The target is a PqqD family protein from Actinomycetes.

Target sequence: MAVRPHSWIQAAVSADGRMELSGAGVQFHCGPVGTAMWIALCQRDWQLDAAAVLLAGYWHIDLANTRADLEIWVTELWDAGLLAYHE

Starting antibody Fv, each chain numbered sequentially: VH: EVQLVQSGAEVKKPGSSVKVSCKASGGTFRKYVYSWVRQAPGQGLEWMGGIYPRFGRINYAQKFQGRVTITADESTSTAYMELSSLRSEDTAVYYCARVESNFDYYNLYSWGQGTLVTVSS VL: NFMLTQPHSVSESPGKTVTISCTRSSGSITGDAMYWYQQRPGSAPTTVIYRDDERPSGVPDRFSGSIDSSSNSASLTISGLKTEDEADYYCQSYDVSNRVVVFGGGTKLTVL

Folding the sequences together gives this model.
Amino acid sequence: MAVRPHSWIQAAVSADGRMELSGAGVQFHCGPVGTAMWIALCQRDWQLDAAAVLLAGYWHIDLANTRADLEIWVTELWDAGLLAYHE
Amino acid sequence: EVQLVQSGAEVKKPGSSVKVSCKASGGTFRKYVYSWVRQAPGQGLEWMGGIYPRFGRINYAQKFQGRVTITADESTSTAYMELSSLRSEDTAVYYCARVESNFDYYNLYSWGQGTLVTVSS
Amino acid sequence: NFMLTQPHSVSESPGKTVTISCTRSSGSITGDAMYWYQQRPGSAPTTVIYRDDERPSGVPDRFSGSIDSSSNSASLTISGLKTEDEADYYCQSYDVSNRVVVFGGGTKLTVL
């Protein structure tokens, strides 16, 4: 029913804010912006609109642009095989 | 294997426009960002802008804002760059390049062969 | 936006080691990933280092990349120099916040 990470995904965040997502033979790297978007999604139960409101508040930027960036982010995670539909 | 094939060299007069094409093969065209980089003779690389066809998202370098138009045609797997109001300093080789779809990362992984545009009176 | 500054040229003898620097003018060098390209005369650039220090398949292990937070710079190091390494080298980063690609000015490597 909702899009979420596979349960086997492990996230490792470095001191500089970069993140590696790994599991089941998949590896994915991102910088601090990707890390912030991942965390915001986790904090808002992978609800894109709610995560966008959170990020726009933290970054003091326009909500519509934040929502668009978050949609691109989720799409890239999906294409990398990191996300799945969940009941 | 991805290949990017660009249109041929052009000779243009000052004040005119040029439109360079970049036909992609390999992979799903709309899933990648296509970027345009130019290089004047003896000079360095200069980014002009890029397009993410999947989202219709276009970004331009500020220097070219208002003179450059970047488009894509998914039906032909072709990206385009049009530069208007040409001046002699626009004489350069124009490259297209494909970027892997990763939001934080922008690796210009595959490059076209380049298109020489000469602007002279 | 930030700028990336490279030395205009460097030279070194075959078999030796050269380091090409790339200094970021504002914001942290660790904030955005660094890429290095090699361009031989008449050819399009090719990637030799991606994500700061990773080598694409087919790039010799004598090419390495590094980041120095204290000088806010990246480095491309080429050991065991060969005459075929003679080329122009560009660093590049992506300013994610402004969605802008930034290239360094390029460095001409001469192998004497």

All structures and binding effects here are computed rather than measured, and may be mistaken.

Round 1 combines heavy p.Phe103Trp, heavy p.Tyr105Lys and light p.Arg51Lys. In CDR-H3, Phe103 nestles against target Val33, Met37, Asp69 and Trp73, and Tyr105 lies along target His29 and Cys30. Arg51, in CDR-L2, hydrogen-bonds to that histidine. The variant heavily underperforms the starting design in silico. It cannot be placed reliably on the target, so its contacts are unknown and no single swap can be blamed.

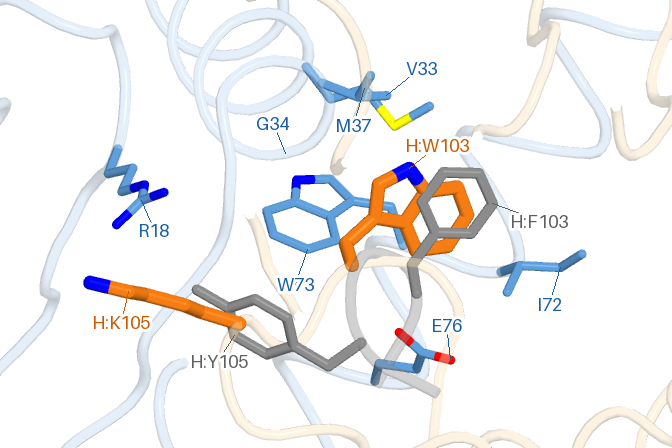
Heavy p.Phe103Trp and p.Tyr105Lys near target Val33, Met37 and Trp73, with old side chains gray, new ones orange and target residues blue. Throughout, dashed lines are the polar contacts of just the one model drawn; some don't hold up in repeat predictions, and the text doesn't count them.

Round 2 tries heavy p.Arg54His, heavy p.Tyr105Leu and light p.Arg51Asn. Arg54, in CDR-H2, forms a salt bridge with target Asp79, while the other two meet target His29. Predicted binding is far weaker, with no dependable binding geometry. A mostly neutral histidine is probably a poor partner for aspartate, though the other swaps may matter as much.

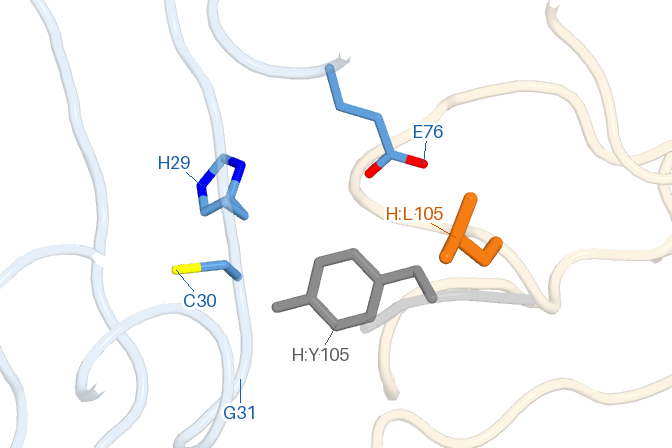
Heavy p.Tyr105Leu, laid onto the earlier pose, beside target His29, Cys30 and Gly31.

Round 3 pairs heavy p.Ser101Arg in CDR-H3 with light p.Gly31Ile in CDR-L1. The serine rests against target Glu76, and the glycine grazes target Pro32. The pair is predicted to be advantageous and becomes the running best. Heavy Arg101 forms a salt bridge with Glu76, while light Ile31 still only grazes Pro32. The long, positive side chain plausibly suits this acidic patch, although neither swap is tested alone.

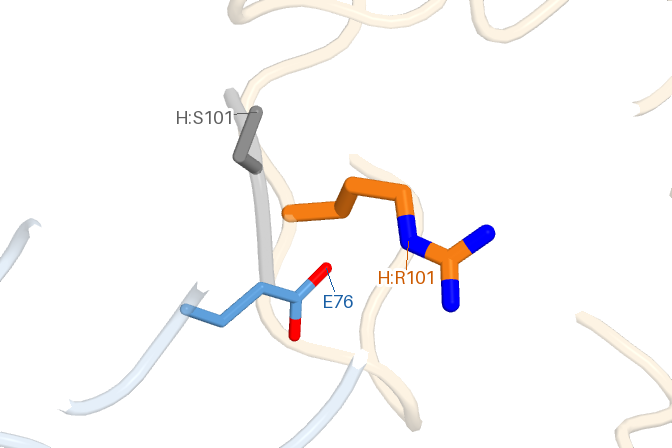
Heavy p.Ser101Arg beside target Glu76, with the old binder laid onto the new pose.

Round 4 brings heavy p.Arg57Pro, light p.Ile29Val and light p.Arg51Leu. Heavy Arg57, in CDR-H2, pairs with target Asp69 and leans on target Ile72. Light Ile29 skims target Arg18, and light Arg51 touches target His29. This design underperforms the running best in silico. None of the new residues holds a steady contact, and heavy Arg54 leaves target Thr75. The lost salt bridge likely contributes, and proline may also constrain the backbone.

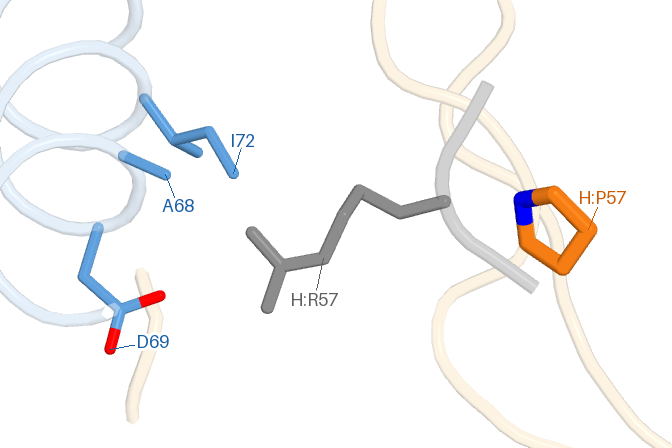
Heavy p.Arg57Pro near target Ala68, Asp69 and Ile72.

Round 5 changes two aspartates through heavy p.Asp104Val and light p.Asp52Gln. The first, in CDR-H3, hydrogen-bonds to the backbone of target Gly31 and Gly34. The second, in CDR-L2, forms a salt bridge with target Arg18. The swaps are predicted to be severely damaging, and no trustworthy complex emerges. Valine's side chain cannot accept hydrogen bonds and glutamine has no charge, so either could remove a polar anchor.

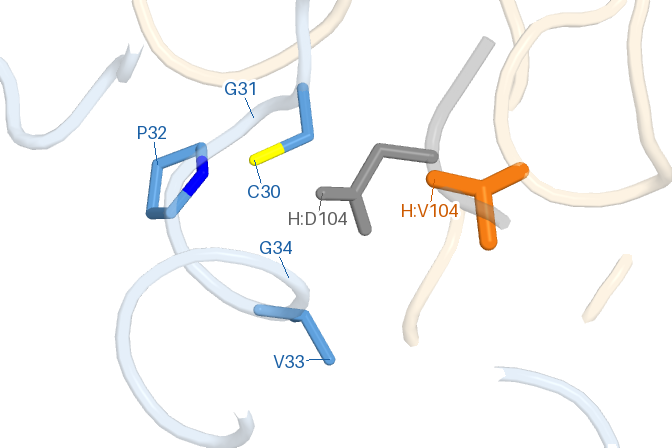
Heavy p.Asp104Val, laid onto the earlier pose, beside target Cys30 through Gly34.

Round 6 makes heavy p.Lys31Trp, p.Asn102Arg and p.Phe103Tyr, plus light p.Asp52Glu. Heavy Lys31, in CDR-H1, brushes target Asp79, and heavy Asn102 meets target Phe28 and the His29 backbone. Heavy Phe103 occupies the patch around target Met37, while light Asp52 pairs with target Arg18. Predicted binding is weaker, and the placement is uncertain. A hydroxyl may be unwelcome in that largely nonpolar patch, among other possible causes.

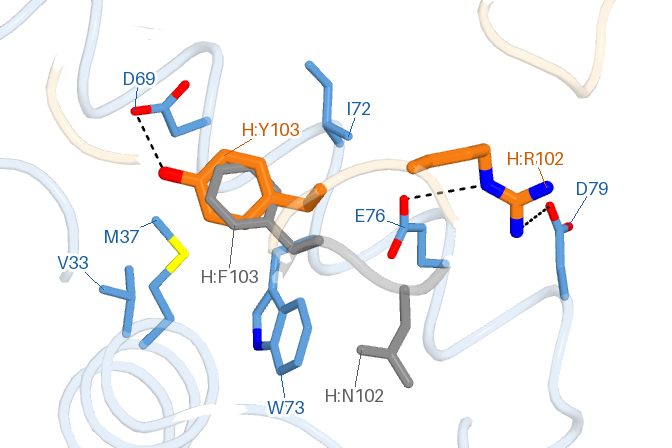
Heavy p.Phe103Tyr and p.Asn102Arg near target Met37, Trp73, Glu76 and Asp79.

Round 7 replaces three aromatics through heavy p.Tyr52Lys, p.Phe103Val and p.Tyr105Val. Tyr52, in CDR-H2, and Phe103 both press on target Ile72, while Tyr105 hydrogen-bonds to the target's Cys30 backbone. In silico, the variant underperforms by a wide margin and finds no reliable fit. Losing so much ring surface probably leaves the interface poorly filled.

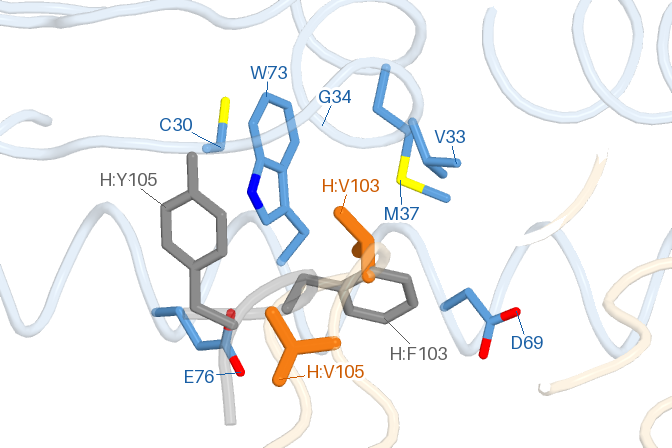
Heavy p.Phe103Val and p.Tyr105Val near target Cys30, Val33, Met37 and Trp73.

Round 8 joins heavy p.Phe55Tyr and p.Tyr105Arg with light p.Arg51Leu and p.Asp52Ser. Heavy Phe55, in CDR-H2, covers Ile72 and Thr75 on a target helix. The others between them engage the target's strand residues Arg18, His29 and Cys30. The combination is predicted to be very damaging, leaving the new contacts unresolved. Disturbing the helix and strand contacts together may be too much to absorb.

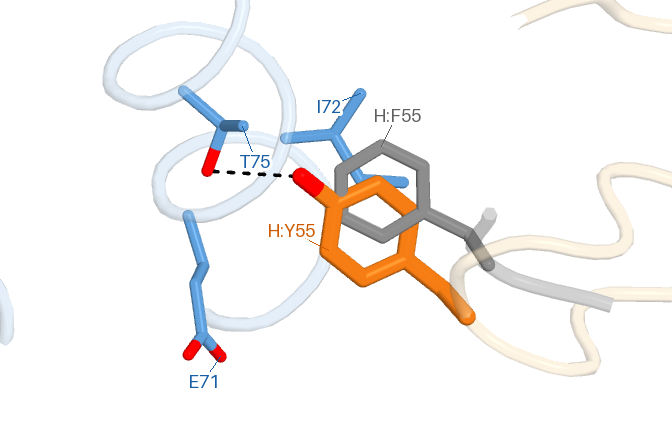
Heavy p.Phe55Tyr near target Glu71, Ile72 and Thr75.

Round 9 stays within CDR-H2, with heavy p.Phe55Thr and p.Arg57Tyr. Both old residues lie against target Ile72, and the arginine also pairs with target Asp69. Predicted binding is much weaker, without a credible docked structure. Threonine offers less nonpolar surface and tyrosine lacks a positive charge, suggesting that this loop depends on packing, charge pairing or both.

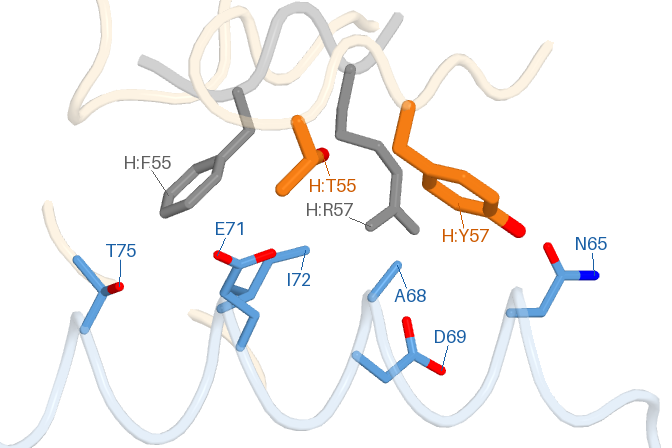
Heavy p.Phe55Thr and p.Arg57Tyr near target Asp69, Ile72 and Thr75.

Round 10 tests heavy p.Phe55Tyr and p.Phe103Val with light p.Ala33Glu and p.Arg99Thr. Both phenylalanines contact target Ile72, light Ala33 skims target Arg18, and light Arg99, in CDR-L3, forms a salt bridge with target Asp69. The design greatly underperforms in silico, and its orientation is unclear. A smaller side chain at heavy 103 and a missing charge opposite Asp69 are both plausible causes.

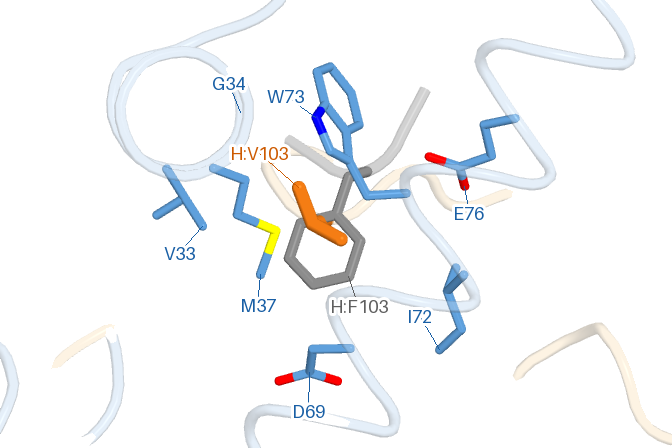
Heavy p.Phe103Val among target Val33, Met37, Ile72 and Trp73.

Round 11 introduces heavy p.Lys31Arg, p.Asn102Ile, p.Asn107Tyr and p.Tyr109Asp. Lys31 only brushes target Asp79, Asn102 meets target Phe28 and His29, and the other two, also in CDR-H3, make no steady contact. The variant outperforms the running best in silico, so all four swaps carry forward. Heavy Arg31 forms a salt bridge with Asp79, and the backbone of heavy Ile102 hydrogen-bonds to target Glu76. Heavy Arg101 trades its salt bridge for packing against target Phe28, Glu76 and Ala80, while heavy Tyr107 and Asp109 stay off the target. The gain may reflect the new charge pair, a resettled loop or both.

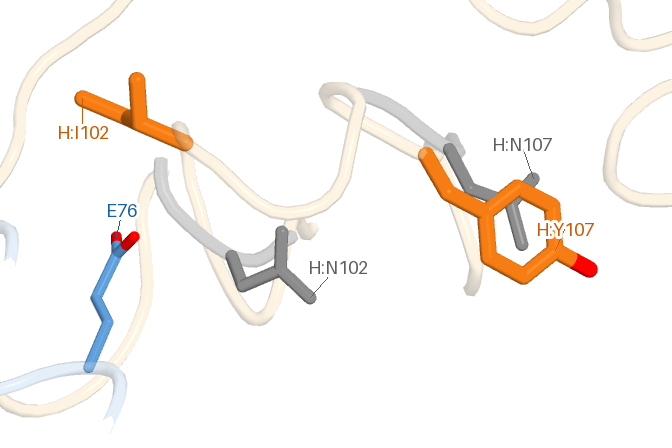
Heavy p.Asn102Ile and p.Asn107Tyr with target Glu76, the old binder laid onto the new pose.

Round 12 applies heavy p.Ile102Leu, heavy p.Tyr105Phe and light p.Ile31Met. Heavy Ile102 bonds through its backbone to target Glu76, heavy Tyr105 bonds to the backbone of target Cys30 and Gly31, and light Ile31 now rests on target Pro32. The set is predicted to be damaging. Heavy Phe105 still lies along His29 and Cys30 but makes no hydrogen bonds there, and the leucine and methionine scarcely reach their partners. The tyrosine hydroxyl and isoleucine's branching may therefore both matter.

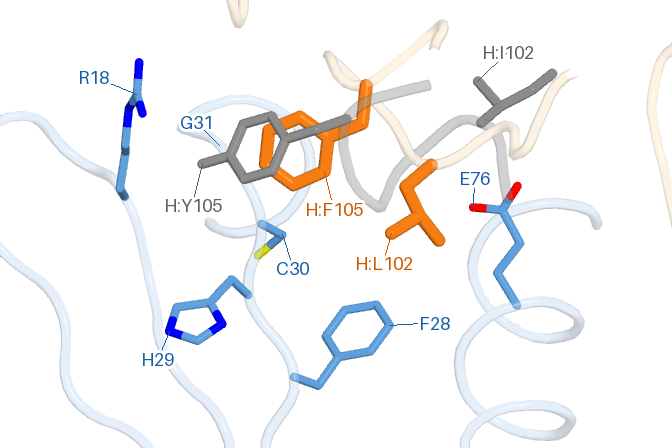
Heavy p.Tyr105Phe and p.Ile102Leu near target His29, Cys30, Gly31 and Glu76.

Round 13 combines heavy p.Tyr52Phe, p.Arg54Thr and p.Arg101Leu with light p.Arg99Gln. The tyrosine now hydrogen-bonds to target Glu76, and the arginines meet target Asp79, Glu76 and Asp69, respectively. Binding is predicted to be far weaker, with no convincing arrangement of the complex. Stripping positive charge from opposite an acidic helix is a likely explanation.

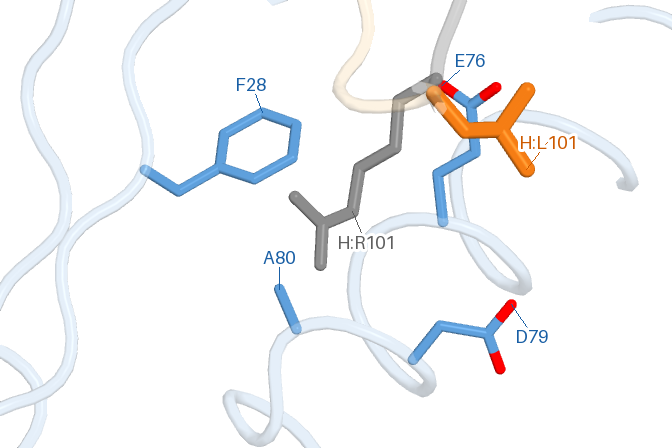
Heavy p.Arg101Leu, laid onto the earlier pose, near target Phe28, Glu76, Asp79 and Ala80.

Round 14 restores three starting residues through heavy p.Arg101Ser, heavy p.Ile102Asn and light p.Ile31Gly, and adds light p.Met34Ile in CDR-L1. Both outgoing heavy residues touch target Glu76, light Ile31 touches target Pro32, and light Met34 has no steady partner. The result underperforms sharply in silico. Heavy Asn102 regains the target's His29 backbone, but heavy Ser101 hardly reaches Glu76, and heavy 102 and 103 lose their backbone bonds to it. This suggests that the earlier swaps help as a group, though the added swap clouds the comparison.

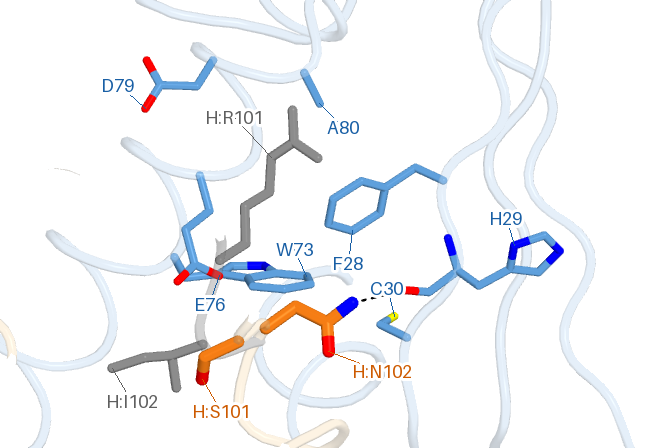
Heavy p.Ile102Asn and p.Arg101Ser near target Phe28, His29, Cys30 and Glu76.

Round 15 makes light p.Ala33Gly, p.Met34Ile and p.Val100Thr. In CDR-L1, Ala33 skims target Arg18, while Met34, like Val100 in CDR-L3, has no lasting target contact. Predicted binding is stronger, and this becomes the running best. None of the new residues steadily touches the target, so direct contacts do not explain the gain. The pose shifts: heavy Arg101 and Asp104 bond to the backbone of target His29 and Gly31, respectively, while heavy Tyr52 and Phe103 lose hydrogen bonds to target Glu76. The swaps may act by changing how the loops sit.

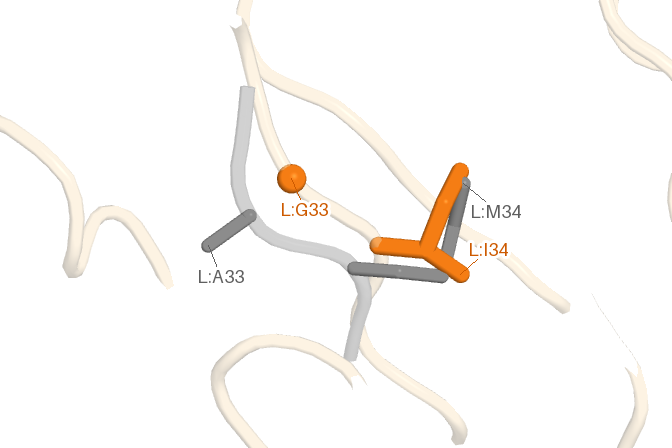
Light p.Ala33Gly and p.Met34Ile, the old binder laid onto the new pose, with no target residue close enough to draw.

Round 16 pairs heavy p.Phe55Tyr with heavy p.Tyr105Thr. Phe55 covers target Ile72 and Thr75, while Tyr105 now only grazes target His29 and Cys30. The swaps are predicted to be highly damaging. Heavy Tyr55 keeps Ile72 but loses Thr75, as does heavy Arg54, and heavy Thr105 makes no steady contact. Heavy Arg101 and Ile102 also lose packing against the helix, so either the added hydroxyl or the missing ring may unsettle neighboring residues.

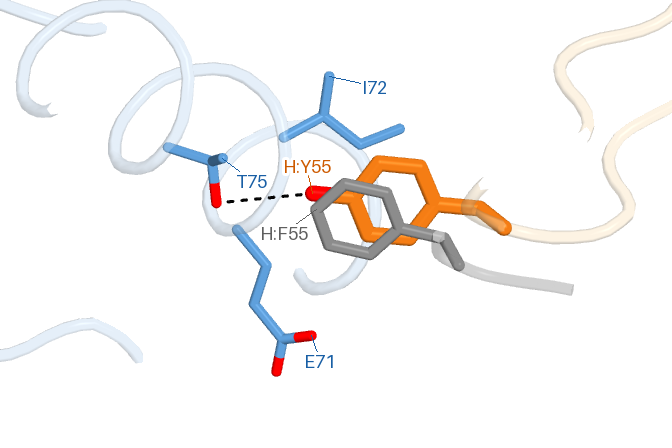
Heavy p.Phe55Tyr beside target Glu71, Ile72 and Thr75.

The overall best is the round 15 design, which far outperforms the start in silico and has a confidently predicted interface. It carries heavy p.Lys31Arg, p.Ser101Arg, p.Asn102Ile, p.Asn107Tyr and p.Tyr109Asp, with light p.Gly31Ile, p.Ala33Gly, p.Met34Ile and p.Val100Thr.

Final sequence: VH: EVQLVQSGAEVKKPGSSVKVSCKASGGTFRRYVYSWVRQAPGQGLEWMGGIYPRFGRINYAQKFQGRVTITADESTSTAYMELSSLRSEDTAVYYCARVERIFDYYYLDSWGQGTLVTVSS VL: NFMLTQPHSVSESPGKTVTISCTRSSGSITIDGIYWYQQRPGSAPTTVIYRDDERPSGVPDRFSGSIDSSSNSASLTISGLKTEDEADYYCQSYDVSNRTVVFGGGTKLTVL

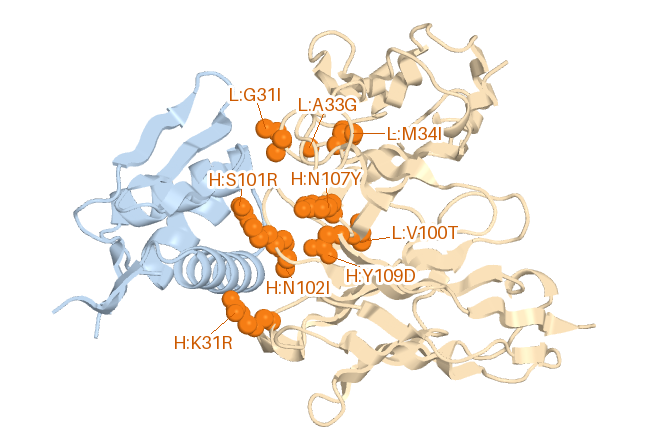
The whole final complex, with the target pale blue, the binder pale orange and side chains that differ from the start as orange spheres.

For this target, the predictions favor arginines facing the acidic helix: heavy 31 and 54 at target Asp79, heavy 57 and light 99 at target Asp69, and heavy 101 against target Glu76 and Phe28. They also favor nonpolar packing around target Ile72 from heavy Tyr52, Phe55, Ile102 and Phe103, the last reaching target Met37 and Trp73, with light Val96 on target Val33. Aspartate is preferred at heavy 104, for the target backbone at Gly31, Val33 and Gly34, and at light 52, for target Arg18.

The predictions argue against removing those charges, resizing or hydroxylating heavy Phe55 and Phe103, or replacing heavy Tyr105 or light Arg51, even though the final contacts say little about why those last two should matter. Small swaps just outside the interface appear worth exploring. Because every round changes several residues, these preferences are firmer as a pattern than at any single position.